Q: The target is the acetolactate synthase small subunit from Rhizobiaceae: MLIQQLPDEPVAGAIIVKLYRYGDEVRGYVRQVVDPSKDDVIFPGEEMEPEAAFRLAEAHSRGEAPIYVELVEDVQWDSNWGTLIS

The starting binder is this nanobody, numbered sequentially along its chain: QVQLQESGGGLVQAGGSLRLSCTTSGFTFGGKSTSWFRQAPGEEREFVGAISSSDGRTDYADSVKGRFTISRDNAKNTFYLQMNSLKTEDTAVYYCAKGKVYFLFGNIHAYDYWGQGTQVTVSS

A model of the two together, with the target as the first chain:
């Protein structure tokens, strides 16, 4: 799966996987961009491991919505998650 | 560009009340949910409560339910934390934070912007 880093202003409908550290682990959640005046939609309401987050993102994209990743807390990319392109 | 500033902290006796303010600035910031967190010395930041921008829903940590109330004043771009029946355990630095989603359990990683904090000290 080819994945891009989150741009400054993603289009509405874009699906964002946010990854962060939880102790020695990496965890994440998936959101979908909506109107700037409202909270983005979150899928589902709990954090998950990265592989599950990317599977969920792909399922909701249905090959149409772009999928981006947001890496915080110095999370390093793992090639098992997919191919990160600039 | 986006900034959060807490105010209203101070010293209060147990059983007393205090109202914290979180003033926000930035052109789109008022449309996203706001949460309050706190951090006692030597501890991790702990969720206190949140208010949803979408429907005004509020949720609170069990330790503060019934004692603390979050409200907002959109005209002033300000969020409030009303703290009643304060206990010595409530002593902490209190932070407001904003992010793009409303998380029921106050996941700290959902919040992109944080204020510098305001100290609340509850004396016995």
């Amino acid at each position: 799966m080819l994945i891009q880093q989150l741009p400054d202003e993603p289009v509405a409908g874009a699906i964002i996987v946010k990854l962060y550290r939880y102790g020695d682990e990496v965890r994440g959640y998936v959101r979908q961009v909506v109107d700037p005046s409202k909270d983005d939609v979150i899928f589902p309401g709990e954090e998950m491991e990265p592989e599950a987050a990317f599977r969920l993102a792909e399922a909701h994209s249905r090959g149409e919505a772009p999928i981006y990743v947001e890496l915080v807390e110095d999370v390093q990319w793992d090639s098992n998650w997919g191919t990160l392109i600039s | 560009q986006v900034q959060l500033q807490e105010s209203g902290g101070g010293l209060v006796q147990a059983g007393g009340s205090l109202r914290l303010s979180c003033t926000t600035s930035g052109f789109t910031f008022g449309g996203k949910s706001t949460s309050w967190f706190r951090q006692a010395p030597g501890e991790e930041r702990e969720f206190v409560g949140a208010i949803s921008s979408s429907d005004g829903r509020t949720d609170y940590a069990d330790s503060v339910k019934g004692r603390f109330t979050i409200s907002r004043d959109n005209a002033k771009n300000t969020f409030y934390l009303q703290m009643n029946s304060l206990k010595t355990e409530d002593t902490a630095v209190y932070y407001c934070a904003k992010g793009k989603v409303y998380f029921l359990f106050g996941n700290i990683h959902a919040y992109d912007y944080w204020g510098q904090g305001t100290q609340v000290t509850v004396s016995s």

A: Every structure and outcome here is a model's prediction, not an experimental result.

Q: Would the binder with p.Lys32Glu, p.Ser53Ile, p.Val101Leu and p.Asp112Glu be a stronger or weaker candidate?

A: Far weaker, the prediction suggests, so the start remains the baseline. No reliable pose emerges. Binder Lys32 originally pairs with target Asp40, and Ser53 hydrogen-bonds to target Asp39, so glutamate and isoleucine plausibly suit that acidic loop poorly.

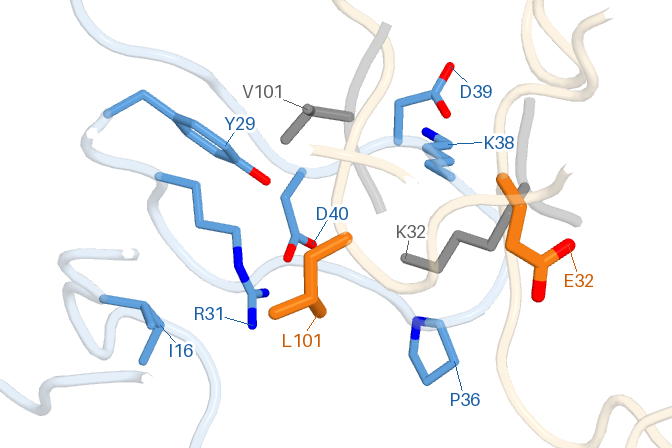
Replacements p.Val101Leu and p.Lys32Glu are overlaid on the baseline pose near target Tyr29 and Asp40, with old side chains gray, new ones orange and target residues blue. In every panel, a dashed line is a polar contact in that particular model; a bond that most other predictions lack is treated as absent in the text.

Q: What would you expect p.Lys100Tyr and p.Val101Gly to do to binding?

A: Probably weaken it. In the baseline, binder Lys100 rests against target Arg31, and Val101 against target Tyr29, Arg31, Asp40 and Ile42. The variant's placement is uncertain, and neither replacement can be blamed alone.

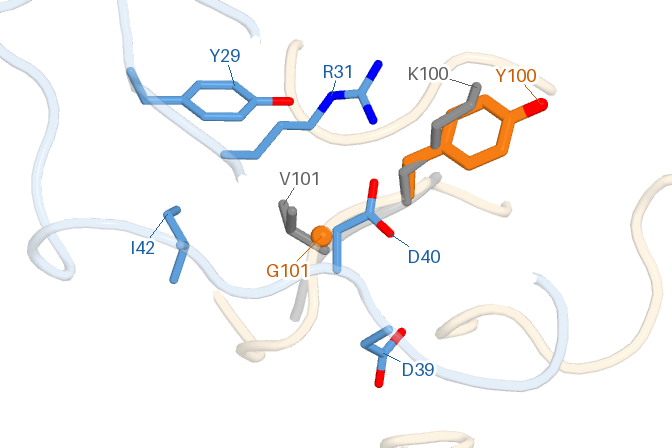
Replacements p.Lys100Tyr and p.Val101Gly are overlaid on the baseline pose near target Arg31, Asp40 and Ile42.

Q: With p.Val101Phe and p.His109Asn, would the complex be more or less stable?

A: Much less stable, as modelled, with no dependable pose. Binder His109 lies against target Tyr20 and hydrogen-bonds to target Glu73. Asparagine may be too small to do both, while phenylalanine may crowd valine's site.

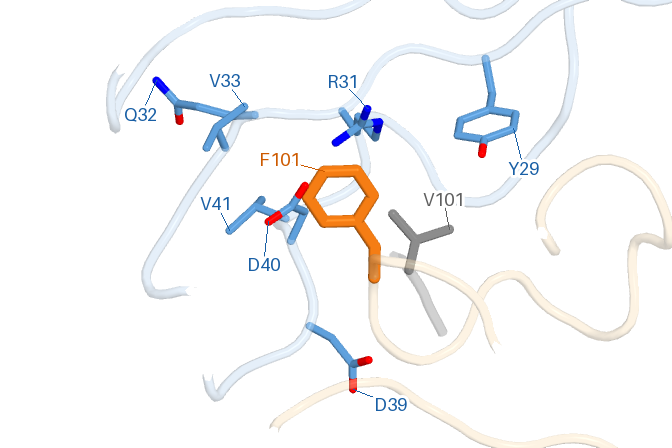
Replacement p.Val101Phe is overlaid on the baseline pose near target Tyr29, Arg31 and Asp40.

Q: Is p.Thr34Met with p.Phe103Tyr an improvement or a regression?

A: A predicted improvement, and both enter the baseline. Binder position 34 makes no lasting target contact either way. The ring at 103 keeps target Ile42 but leaves Tyr29, while binder Lys32 trades its salt bridge for a hydrogen bond to target Pro36's backbone. These contacts don't readily explain the gain.

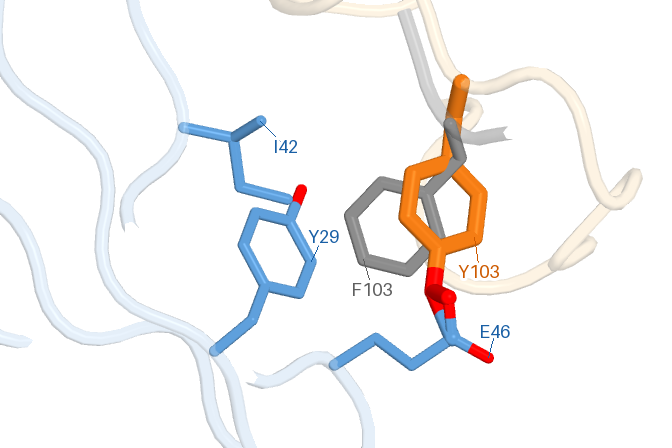
Replacement p.Phe103Tyr appears with target Tyr29, Ile42 and Glu46.

Q: Is binding better, worse or the same with p.Gly31Ala, p.Val101Glu, p.Tyr102Phe and p.Ala110Tyr?

A: Far worse, by prediction. Yet Ala31 meets target Lys38, Glu101 pairs with target Arg31, Phe102 touches target Asp39, and Tyr110 hydrogen-bonds to target Glu46. Burying a charge beside target Ile42, where valine sat, may cost more than these contacts repay.

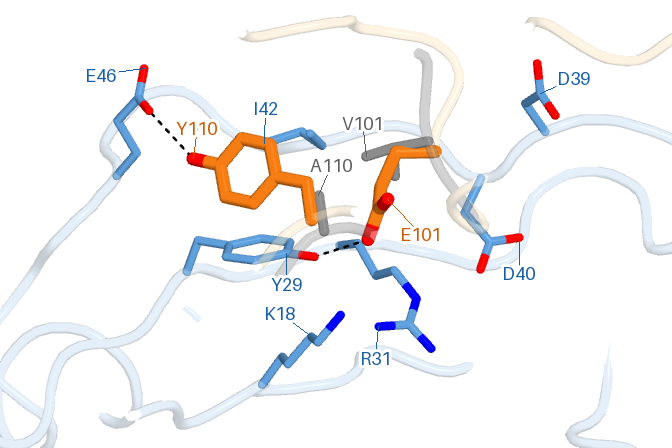
Replacements p.Val101Glu and p.Ala110Tyr appear with target Tyr29, Arg31, Ile42 and Glu46.

Q: Do p.Lys32Glu and p.Asp112Trp cost us anything?

A: Yes, much of the predicted binding, and the pose becomes uncertain. Binder Lys32 hydrogen-bonds to the backbone of target Pro36 and Lys38, while Asp112 pairs with target Lys18. Glutamate's side chain cannot donate such bonds, and tryptophan cannot form a salt bridge.

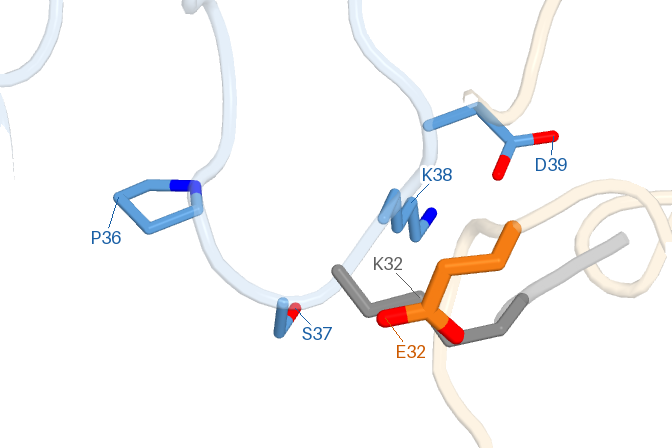
Replacement p.Lys32Glu is overlaid on the baseline pose near target Pro36 and Lys38.

Q: Would p.Gly31Ser, p.Ser53Gly, p.Phe105Ser and p.His109Arg make a stronger or weaker candidate?

A: Weaker, the model suggests. Ser31 reaches target Lys38, Gly53 gives up a hydrogen bond to target Asp39, and position 105 stays unengaged. Arg109 keeps target Tyr20 and pairs with Glu73, but binder Asn107 loses its hydrogen bond to that tyrosine and Ala110 leaves target Tyr29. Arginine may unsettle its CDR3 neighbours.

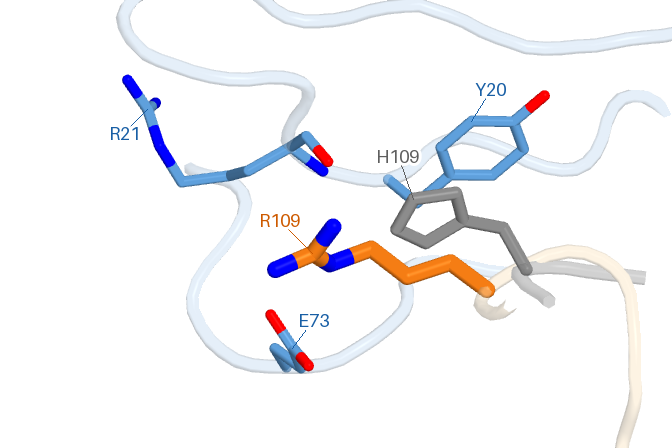
Replacement p.His109Arg appears with target Tyr20, Arg21 and Glu73.

Q: What should p.Gly30Pro and p.Tyr103Pro do to binding strength?

A: They are expected to weaken it greatly. Neither proline holds the target, so position 103's contact with target Ile42 disappears, and binder Lys32 stops resting on target Lys38. Proline may also distort these loops, outweighing new hydrogen bonds from binder Ser52 and Ser54 to target Asp39.

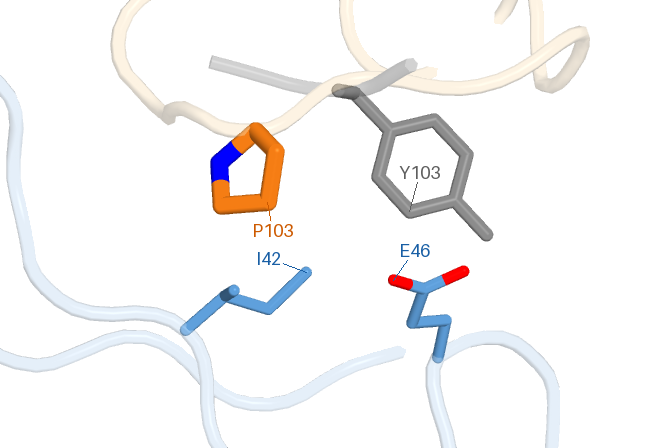
Replacement p.Tyr103Pro appears with target Ile42 and Glu46.

Q: If p.Lys100Tyr, p.Val101Arg, p.Tyr103Arg and p.Asn107Leu went in, would the complex be more or less stable?

A: Far less stable in the prediction, with no trustworthy pose. Leucine cannot reproduce binder Asn107's hydrogen bond to target Tyr20, and Arg101 would bring positive charge toward target Arg31. This round cannot separate the replacements' effects.

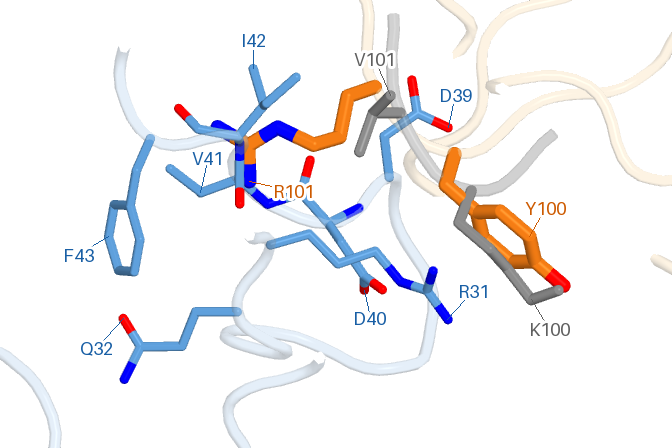
Replacements p.Val101Arg and p.Lys100Tyr are overlaid on the baseline pose near target Arg31, Asp40 and Ile42.

Q: Are p.Gly31Ala, p.Ser33Thr, p.Lys100Ser and p.Tyr103Trp an improvement or a regression?

A: A predicted regression. Ala31 touches target Ser37, Thr33 and Ser100 preserve their predecessors' hydrogen bonds, and Trp103 spreads across target Tyr29, Ile42 and Gly45 through Glu47. However, binder Asp112 loses target Lys18, Ala110 loses target Tyr29, and Lys32 loses target Pro36. The larger ring may shift the binder's seating.

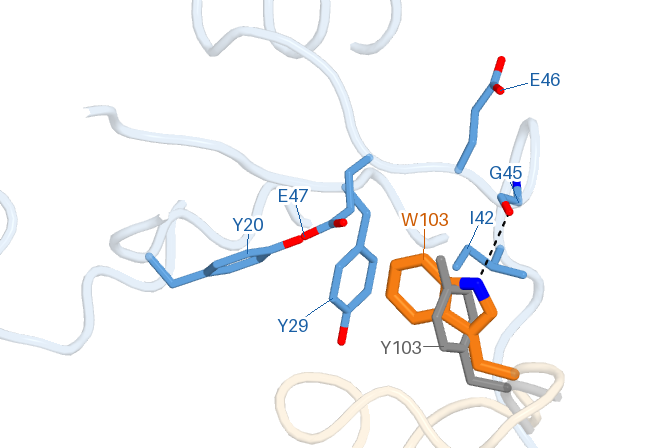
Replacement p.Tyr103Trp appears with target Tyr29, Ile42 and Glu46.

Q: Is p.Lys32Asn with p.Asp112Glu better, worse or the same as the baseline?

A: Far worse for computed binding, and the placement is unreliable. Asparagine may fall short of the target backbone that binder Lys32 reaches. Glutamate keeps Asp112's charge, but its length may fit poorly between target Lys18 and the like-charged Glu70.

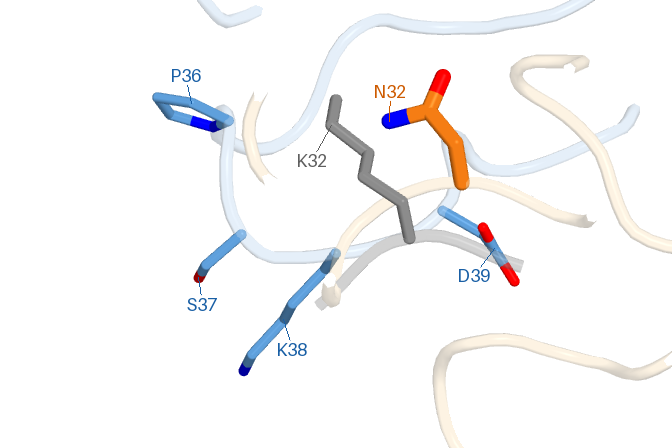
Replacement p.Lys32Asn appears with target Pro36, Ser37 and Lys38.

Q: Is there a binding cost to p.Ser33Asp and p.Asp112Tyr?

A: Yes, a large predicted one. Binder Ser33 holds target Asp39 through both backbone and side chain; aspartate loses that hold, probably through charge repulsion, and neighbouring Lys32 loses its hydrogen bonds too. Tyr112 hydrogen-bonds to target Lys18 and Glu70 but forfeits the salt bridge.

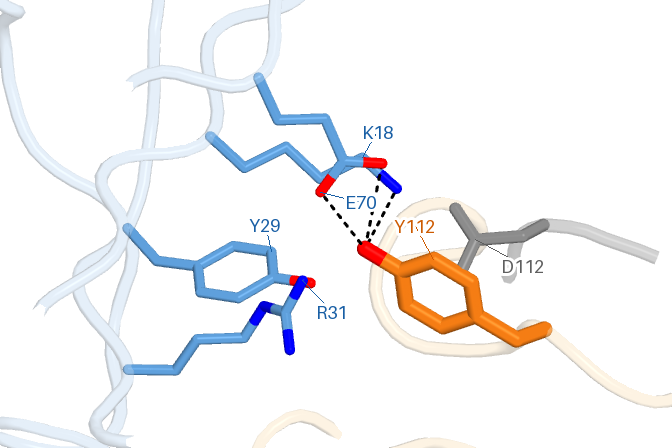
Replacement p.Asp112Tyr appears with target Lys18 and Glu70.

Q: Would p.Gly30Pro, p.Gly31Ala, p.Ser33Tyr and p.Tyr102Ile give a stronger or weaker candidate?

A: Far weaker, as modelled, without a settled pose. Binder Gly30, Gly31 and Tyr102 only graze the target. Tyrosine at 33 is probably too bulky to copy serine's bonding to target Asp39, though losing flexible glycines could also matter.

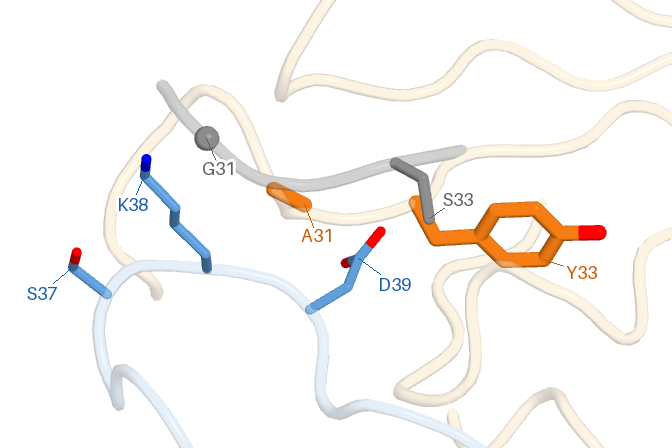
Replacements p.Gly31Ala and p.Ser33Tyr are overlaid on the baseline pose near target Ser37, Lys38 and Asp39.

Q: What would you expect from p.Ser53Gly, p.Tyr103Arg, p.Phe105Ser and p.Ala110Ile?

A: Stronger predicted binding, and all join the baseline. Arg103 keeps target Ile42 and adds a salt bridge to target Glu46, which also accepts a hydrogen bond from Ser105. Ile110 offers target Tyr29 more hydrophobic surface than alanine. Together these seem to outweigh the hydrogen bonds lost at binder positions 32 and 53.

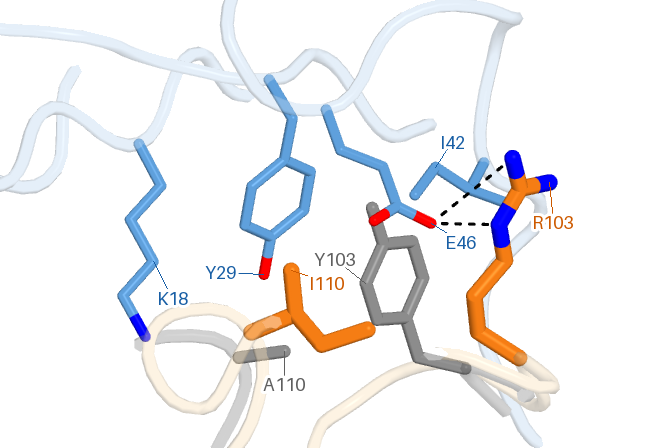
Replacements p.Tyr103Arg and p.Ala110Ile appear with target Tyr29, Ile42 and Glu46.

Q: Would p.Val101Gly and p.Arg103Phe leave the complex more or less stable?

A: More stable, by prediction, making this the baseline. Gly101 surrenders most of valine's packing, while Phe103 drops the salt bridge and covers target Tyr29 and Ile42. Binder Asn107 gains target Tyr22 and Glu47, and Ile110 gains target Tyr20, suggesting that CDR3 settles differently. Glycine also features in the weaker second-round variant, so its value may depend on its neighbours.

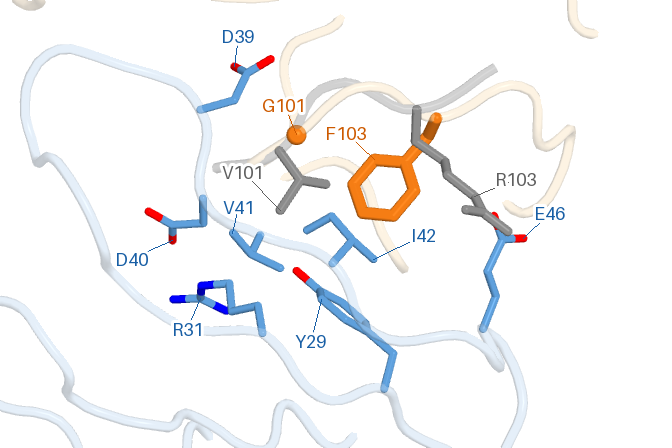
Replacements p.Val101Gly and p.Arg103Phe appear with target Tyr29, Asp40 and Ile42.

Q: Is p.Lys100Arg with p.Ile110Tyr an improvement or a regression?

A: A regression in modelled binding. Arg100 keeps lysine's contacts, including the like charge beside target Arg31. Tyr110 retains target Tyr20 and Tyr29 and reaches Glu46 and Glu47, but binder Asn107 comes off target Tyr22. Crowding is possible, though the contacts give no clear explanation.

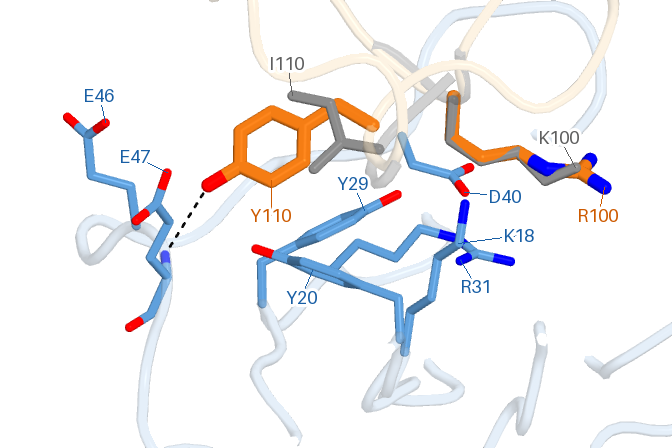
Replacements p.Lys100Arg and p.Ile110Tyr appear with target Tyr20, Tyr29, Arg31 and Glu47.

Q: Is binding better, worse or the same with p.Thr28Val, p.Lys32Ala, p.Tyr102Asp and p.Asn107Thr?

A: Far worse, as computed, with the pose unresolved. Alanine removes most of the side chain lying along target Ser37 and Lys38, and threonine may miss asparagine's hydrogen bonds to target Tyr20 and Glu47. Asp102 could also repel target Asp39, whereas binder position 28 is peripheral.

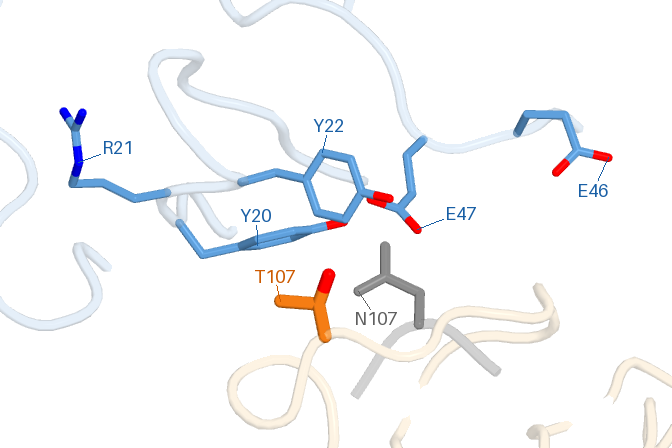
Replacement p.Asn107Thr appears with target Tyr20, Tyr22 and Glu47.

Q: Do p.Ser33Arg and p.Ile110Val cost any binding?

A: Yes, the predicted loss is large, and no convincing pose remains. Arginine complements target Asp39 in charge but probably cannot fit where serine does. Valine would trim the surface presented to target Tyr20 and Tyr29.

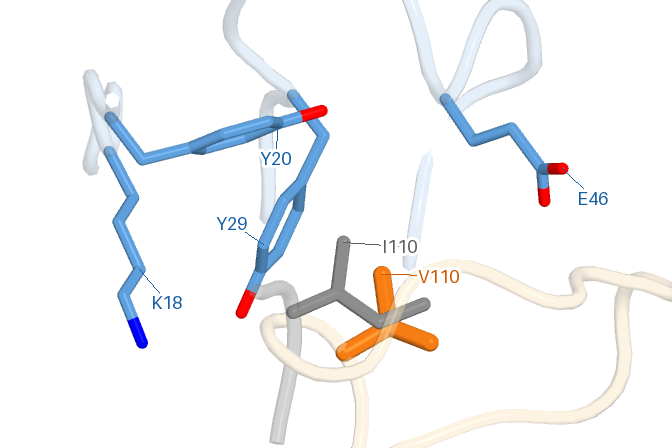
Replacement p.Ile110Val appears with target Tyr20 and Tyr29.

Q: Would p.Ser33Thr with p.Ile110Ala be a stronger or weaker candidate?

A: Far weaker, the prediction suggests, with uncertain placement. Threonine can bond to target Asp39, as in the tenth round, so suspicion falls on alanine's reduced cover of target Tyr20 and Tyr29. Still, earlier baselines tolerate alanine, and threonine's extra methyl may contribute.

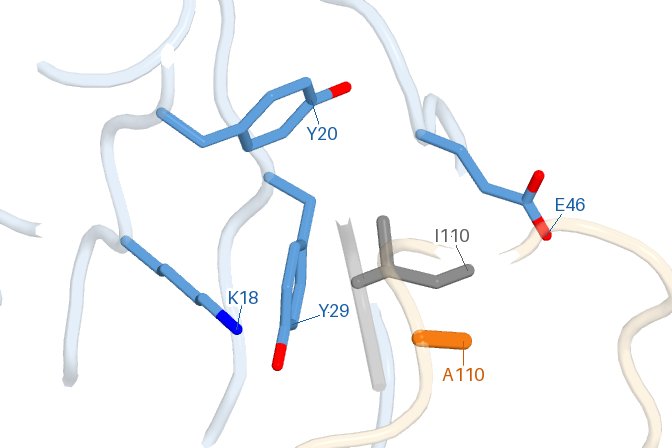
Replacement p.Ile110Ala is overlaid on the baseline pose near target Tyr20 and Tyr29.

Q: Which design comes out best overall?

A: The baseline from the fifteenth round: QVQLQESGGGLVQAGGSLRLSCTTSGFTFGGKSMSWFRQAPGEEREFVGAISGSDGRTDYADSVKGRFTISRDNAKNTFYLQMNSLKTEDTAVYYCAKGKGYFLSGNIHIYDYWGQGTQVTVSS

It carries p.Thr34Met, p.Ser53Gly, p.Val101Gly, p.Phe105Ser and p.Ala110Ile, with position 103 back at phenylalanine. Its predicted binding is far better than the start's, and its interface is confidently modelled.

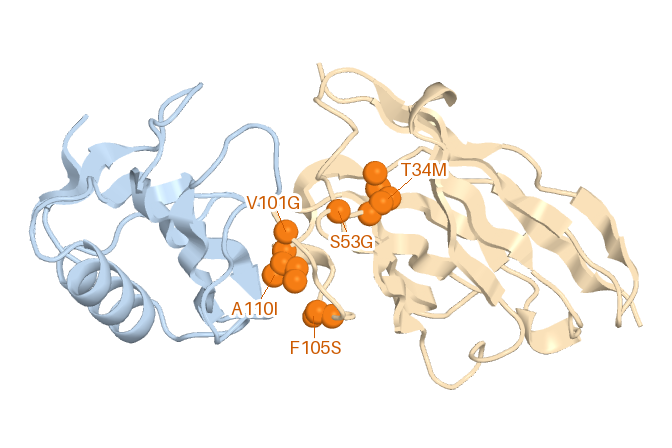
The whole final complex shows the target in pale blue and the binder in pale orange, with side chains that differ from the start as orange spheres.

Q: What does this target want from a binder?

A: Since replacements always come in groups, each preference is an inference. In CDR1, the predictions favor a long lysine at 32 along target Ser37 and Lys38, and a small serine at 33 hydrogen-bonding to target Asp39.

In CDR3, they favor hydrophobic Phe103 and Ile110 over the patch formed by target Tyr20, Tyr29 and Ile42, accompanied by glycine at 101. Polar partners surround that patch: Ser105 for target Glu46, Asn107 for target Tyr20 and Glu47, His109 for target Glu73, and a short, acidic Asp112 for target Lys18. Binder Lys100 adds packing and a backbone hydrogen bond to target Asp40.

The predictions disfavor variants that replace binder Lys32, Ser33 or Asp112, put bulk or charge at 101, place tyrosine at 110, or bring proline into these loops. Extra contacts from a bigger side chain are no assurance of better predicted binding, especially when established contacts slip elsewhere.